# Side-chain swaps in a nanobody against a PIN domain protein

Target, a PIN domain-containing protein from Campylobacterota: MMIKKLFFDANIILDMIDSDRGNVQKARELVYKALMKDIVLYTSCDILSNVYYVGRKKLEKSILVEEMLRILEIFDIVAIDKSLAYNALLENKIHLPLDFEDLLQSQCAMVSECDLIVTNDKKFAKAKVKHLSLDEALRTI

Starting nanobody (VHH): EVQLVESGGGLVQAGESLRLSCAASGSIFRPIEIGWYRQPPGKQREGVAAIFDESLIIYAESVKGRFAISKANAKNTVYLQMNSLRPEDTAVYYCKVRSRSKNYWGQGTQVTVSS

A model of the two together, with the target as the first chain:
């Protein structure tokens, strides 16, 4: 399978900027290997406010703003419109125990035609787009 | 706007060395990537070596230990030292800069390695 597009969930994005999470080197290595292979990297727009909120607990504001600008240099951001939100809610109606934010990210991955979602969250196993852990993605690309 | 001009390509025999240069003109704002890509005959372009975030160097596995990327910031120039060249290294080599979510590519320079 030729991988052309990867979607990163919120926790993998946080791994890139927060060394206390223990995955910063792996997350950055995956990103840069993907860029060298002309793989397009996606994340969703809703992740940005979450990354800011969590990041401000660990990083000085000017550093965090700079890191988030680097994220925007690397990733295409999937805008969330009414259609995406509607489809995520329809999926949640069918699968009530699933997390809405995960379903929204899954819809963003589908609309952008990502081949894989990169996440360490095992519950993504119910998403329609196939997912890999950070370690699995590093071995695959 | 950024313009990239590659030089240093040519015809060499297997086992020899070449040094490619890429001169950048224009203003480059904090590039995410400065690197080298190559397109072998009849194949897709592939990454060869890159400097990410001005510090992290990554090489394609096929060139590790043989190629070295470096840059001279004062000259706005990036280099690719290519040692122990093999016929499969034959390709058009392109310089790339990624800055502000935009990719800038040079025109390419031909490297041909004969046996």
């Amino acid at each position: 399978m030729m991988i052309k597009k990867l979607f990163f969930d919120a926790n993998i994005i946080l791994d890139m900027i927060d060394s206390d999470r223990g995955n910063v080197q792996k997350a950055r290595e995956l990103v840069y290997k993907a860029l060298m292979k002309d793989i397009v990297l996606y994340t969703s727009c809703d992740i940005l406010s979450n990354v800011y909120y969590v990041g401000r607990k660990k990083l000085e504001k000017s550093i965090l703003v700079e890191e988030m600008l680097r994220i925007l240099e690397i990733f295409d951001i999937v805008a969330i419109d009414k259609s995406l939100a509607y489809n995520a809610l329809l999926e949640n109606k069918i699968h009530l125990p699933l997390d809405f934010e995960d379903l929204l990210q899954s819809q963003c991955a589908m609309v952008s035609e990502c081949d894989l979602i990169v996440t360490n969250d095992k519950k993504f196993a119910k998403a329609k787009v196939k997912h890999l852990s950070l370690d699995e993605a590093l071995r695959t690309i | 706007e950024v313009q990239l001009v590659e030089s240093g390509g040519g015809l060499v025999q297997a086992g020899e060395s070449l040094r490619l240069s890429c001169a950048a003109s224009g203003s480059i704002f904090r590039p995410i990537e400065i690197g080298w890509y190559r397109q072998p005959p009849g194949k897709q372009r592939e990454g060869v070596a890159a400097i990410f975030d001005e510090s992290l160097i990554i090489y394609a596995e096929s060139v590790k230990g043989r190629f070295a990327i470096s840059k001279a910031n004062a000259k706005n120039t990036v280099y690719l030292q290519m040692n122990s060249l093999r016929p499969e290294d034959t390709a058009v080599y392109y310089c790339k800069v990624r800055s502000r979510s935009k990719n800038y590519w040079g025109q390419g320079t031909q490297v041909t390695v004969s046996s």

The site comprised the target's helical residues Y32, L35, M36, E66, R70, E73 and I74, and loop residues M2 and D38. Initially, the nanobody's CDR2 and neighbouring framework covered the largely hydrophobic Y32–L35–M36 patch, while CDR1 and CDR3 met the more charged stretch from E66 to I74. Nanobody numbering is sequential, not an antibody scheme.

All structures and effects on binding were computed, not measured.

## L56T and K96N

The mutant combining L56T in CDR2 and K96N in CDR3 was predicted to bind better and became the running best. The smaller, more polar threonine still lay against target Y32, while asparagine gave up lysine's faint contact with target L35 and D38. Elsewhere, binder D53 gained packing on Y32, but binder I32 left target R70, and binder R98 lost its hydrogen bond to the target's E73 backbone. These mixed changes did not clearly explain the gain.

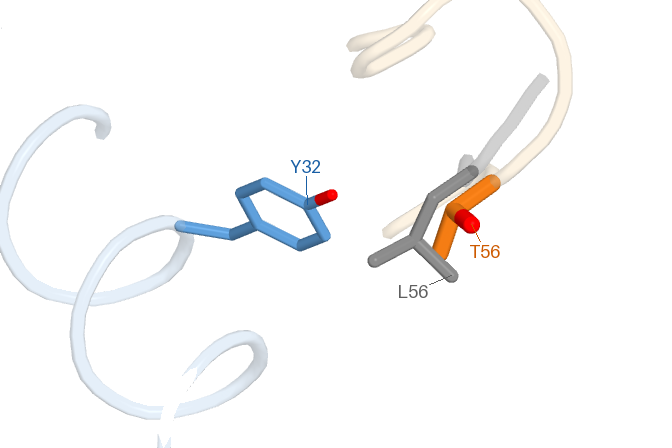
L56T beside target Y32, with the old side chain gray, the new one orange and target residues blue. Only one of the repeated predictions is pictured each time, with dashes for its possible hydrogen bonds; the text goes by what most predictions agree on, which may be fewer bonds.

## F52L

F52L in CDR2 ranked far worse. Phenylalanine had rested on target Y32, L35 and M36, and with leucine the complex could not be modelled confidently. Leucine is also hydrophobic, so the patch probably needed the ring's broad, flat surface.

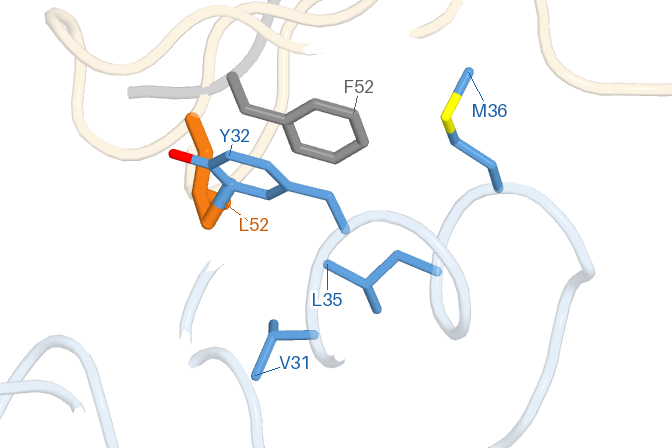
F52L with target V31, Y32, L35 and M36.

## F52V and R98L

Pairing F52V with R98L in CDR3 was predicted to impair binding severely. No reliable binding arrangement emerged. Arginine had only grazed target L35, whereas valine removed the ring spanning the hydrophobic patch. F52V was therefore the likelier cause, though it was not tested alone.

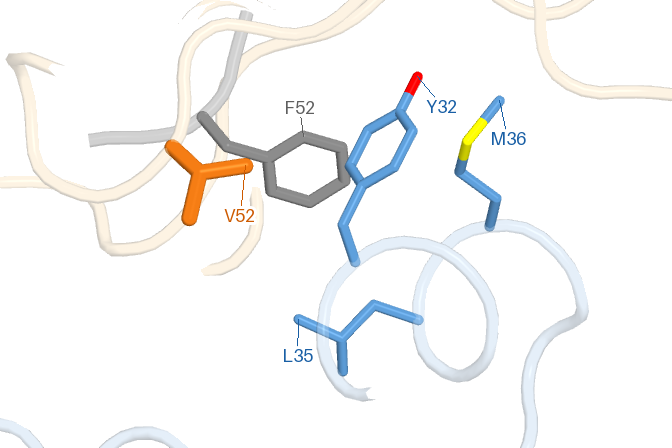
F52V with target Y32, L35 and M36.

## F29S

F29S in CDR1 was expected to hurt. Neither residue touched the target steadily, and the other changes looked favorable: binder R100 gained a salt bridge to target E73, and binder R30 no longer sat near the like-charged target R70. The contacts did not explain the loss, but phenylalanine may have supported the loop's shape.

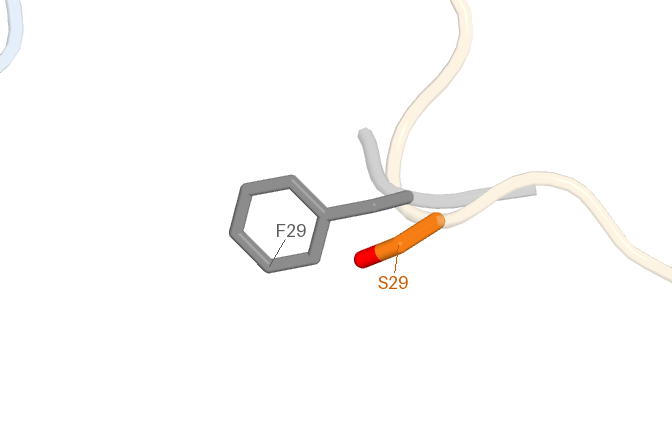
F29S, with no target residue near enough to draw.

## R30E, I32V and A50E

The mutant with R30E and I32V in CDR1 and A50E in CDR2 ranked far worse. Its placement on the target was uncertain. R30E reversed a charge that had paired with target E66, I32V shortened a side chain resting on target E73 and I74, and A50E put an acid where alanine had met hydrophobic target M36. Any of these could have contributed.

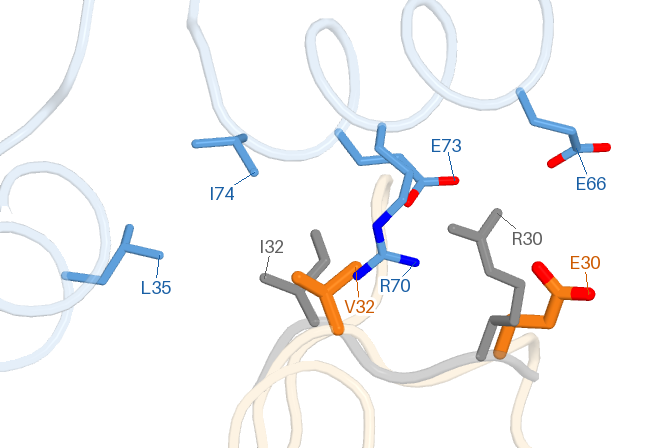
I32V and R30E, laid onto the earlier design's pose, with target L35, E66, R70, E73 and I74.

## F52W

F52W was predicted to be strongly deleterious. Phenylalanine's fit against target Y32, L35 and M36 gave way to a complex with no dependable orientation. Tryptophan is aromatic but bulkier, suggesting that this spot selected for size and shape as well as chemistry.

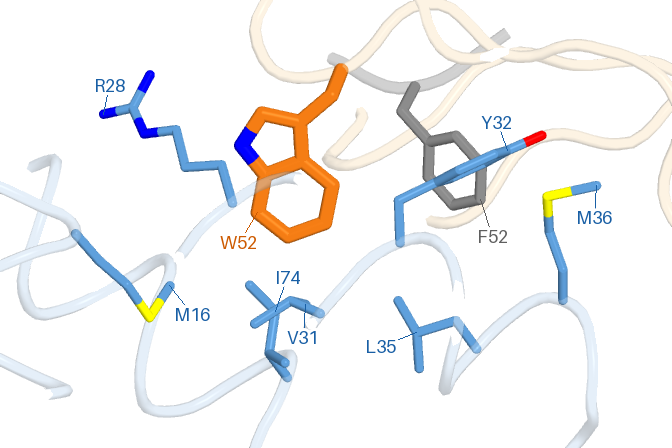
F52W amid target residues including Y32, L35 and M36.

## D53E

D53E in CDR2 was predicted to improve binding and joined the running best. Glutamate kept the salt bridge to target R70 and the packing on target Y32, but lost the hydrogen bond to that tyrosine. Its extra methylene may have let the acid reach R70 more comfortably, although no new contact accounted for the gain.

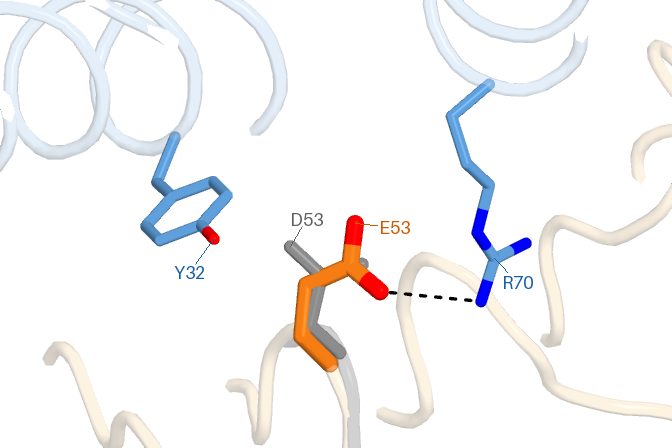
D53E with target Y32 and R70.

## P31R and S101W

Together, P31R in CDR1 and S101W in CDR3 ranked far worse. Proline had brushed target R70, and serine target L72 and E73, but neither larger replacement held a contact. Binder R30 lost its salt bridge to target E66 and its backbone hydrogen bond to R70. Losing the rigid proline may have unsettled CDR1, outweighing new contacts from binder E53 to target Y32 and binder R100 to E73.

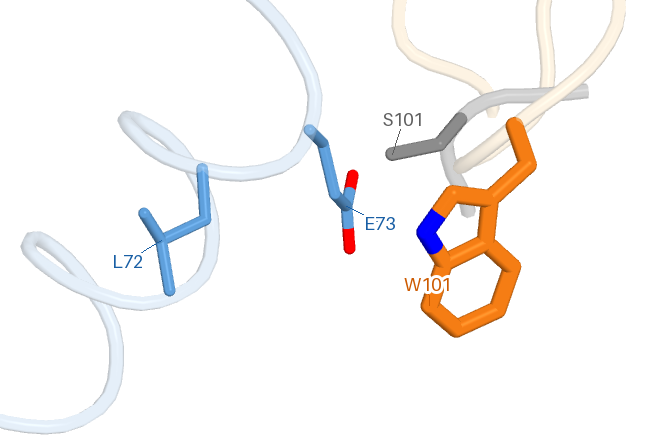
S101W with target L72 and E73.

## I34L

I34L in CDR1 was predicted to be neutral, so the running best kept isoleucine. Neither isomer contacted the target consistently, and the swap preserved size and hydrophobicity.

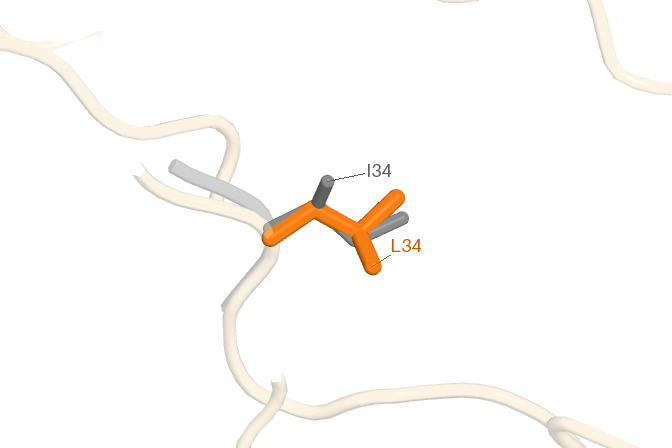
I34L, with no target residue near enough to draw.

## R30K, T56Y and S101K

The mutant carrying R30K, T56Y and S101K was predicted to bind worse. Despite keeping the charge, K30 lost arginine's links to target E66 and R70. Y56 lay on target Y32 as threonine had, and K101 made a backbone hydrogen bond to target E73. Binder R100 took over the E66 salt bridge and leaned on E73, but approached the positive R70, possibly making it a poor substitute for R30.

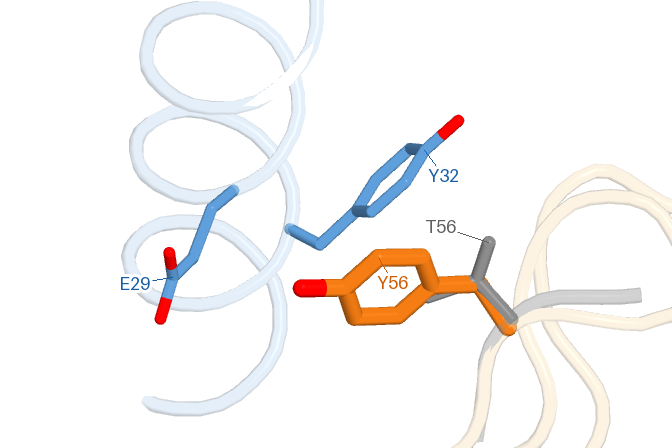
T56Y with target E29 and Y32.

## R98K and S101D

R98K with S101D ranked worse. K98 formed a salt bridge to target D38, while D101 lost serine's light contact with target L72 and E73, perhaps repelled by the glutamate. Binder E53 gained a hydrogen bond to target Y32 and binder R100 settled against E73, but binder R30 lost its backbone bond to target R70. An added salt bridge did not guarantee a better design.

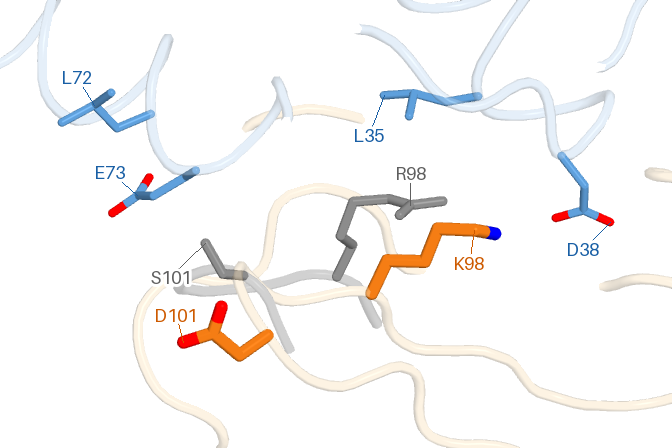
R98K and S101D with target L35, D38, L72 and E73.

## F52M, Y59V and S101N

Combining F52M and Y59V in CDR2 with S101N was expected to hurt greatly. Flexible methionine reached target Y32 and M36 but missed L35, and valine lost tyrosine's slight touch on M36. N101 only skimmed target L72, E73 and I74, while binder E53 gained a hydrogen bond to Y32. Given the earlier swaps at 52, incomplete coverage of the patch was the leading suspect.

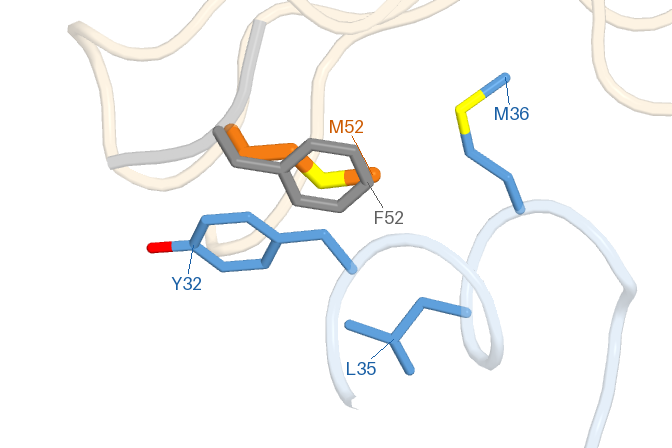
F52M with target Y32, L35 and M36.

## R98A and S101N

R98A with S101N was predicted to bind far worse. Alanine lost a marginal contact with target L35, and asparagine grazed target L72 and E73 as serine had. Such small changes did not explain so large a drop, which may have reflected an effect on CDR3's shape.

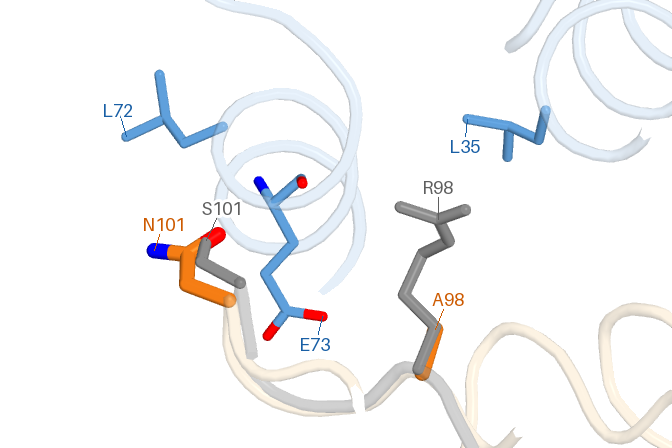
S101N and R98A with target L35, L72 and E73.

## N96K, R98L and S101G

The CDR3 swaps N96K, R98L and S101G ranked better and were carried into the running best. The restored K96 lightly touched target L35, L98 brushed L35 and target E73, and G101 just reached E73. Firmer gains appeared elsewhere: binder I32 packed on target R70 again, binder E53 hydrogen-bonded to target Y32, and binder R100 made a backbone hydrogen bond to E73. Glycine's flexibility and leucine's uncharged bulk may have helped the loop settle, but no swap was isolated.

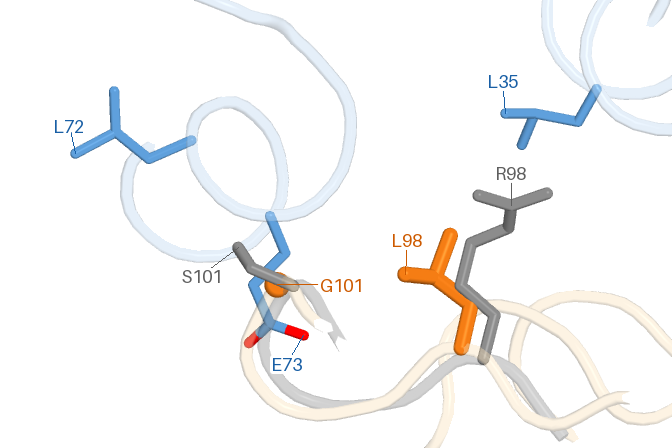
R98L and S101G with target L35, L72 and E73.

## P31A and E53D

P31A with E53D was predicted to impair binding. Alanine lost proline's backbone hydrogen bond to target R70, while aspartate kept glutamate's contacts with target Y32 and R70. Both swaps may have contributed, since alanine restrains a loop less than proline and aspartate had already ranked below glutamate here.

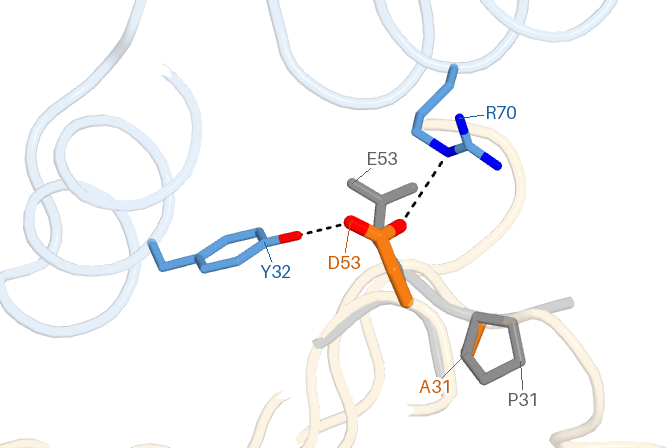
E53D and P31A with target Y32 and R70.

## The best design and what the target wants

The best design carried D53E, L56T, R98L and S101G. It ranked far better than the start, and its interface was confidently predicted.

Its sequence: EVQLVESGGGLVQAGESLRLSCAASGSIFRPIEIGWYRQPPGKQREGVAAIFEESTIIYAESVKGRFAISKANAKNTVYLQMNSLRPEDTAVYYCKVLSRGKNYWGQGTQVTVSS

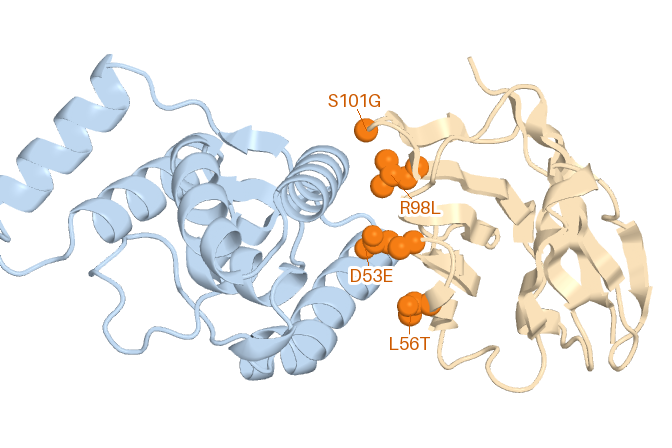
The final complex, with the target pale blue, the binder pale orange and side chains differing from the start as orange spheres.

The predictions favored a close hydrophobic fit over target Y32, L35 and M36, centred on binder F52 and flanked by A50, T56 and I58. The binder's framework extended this surface, with Y37 and G47 hydrogen-bonding to the target backbone and R45 pairing with target D38.

On the charged side, they favored glutamate at binder position 53 for target R70 and arginine at 30 for target E66, with binder P31 and I32 held against R70. In CDR3, lysine at 96, leucine at 98 and glycine at 101 did best as a set, alongside R100's backbone bond to target E73.

The clearest thing to avoid was replacing F52, whether with an aliphatic side chain or a larger ring. Losing F29 was also predicted to hurt, despite its lack of steady target contact. Mutants that replaced R30 or P31, or put anything larger than serine at 101, all ranked worse, though each carried other swaps too.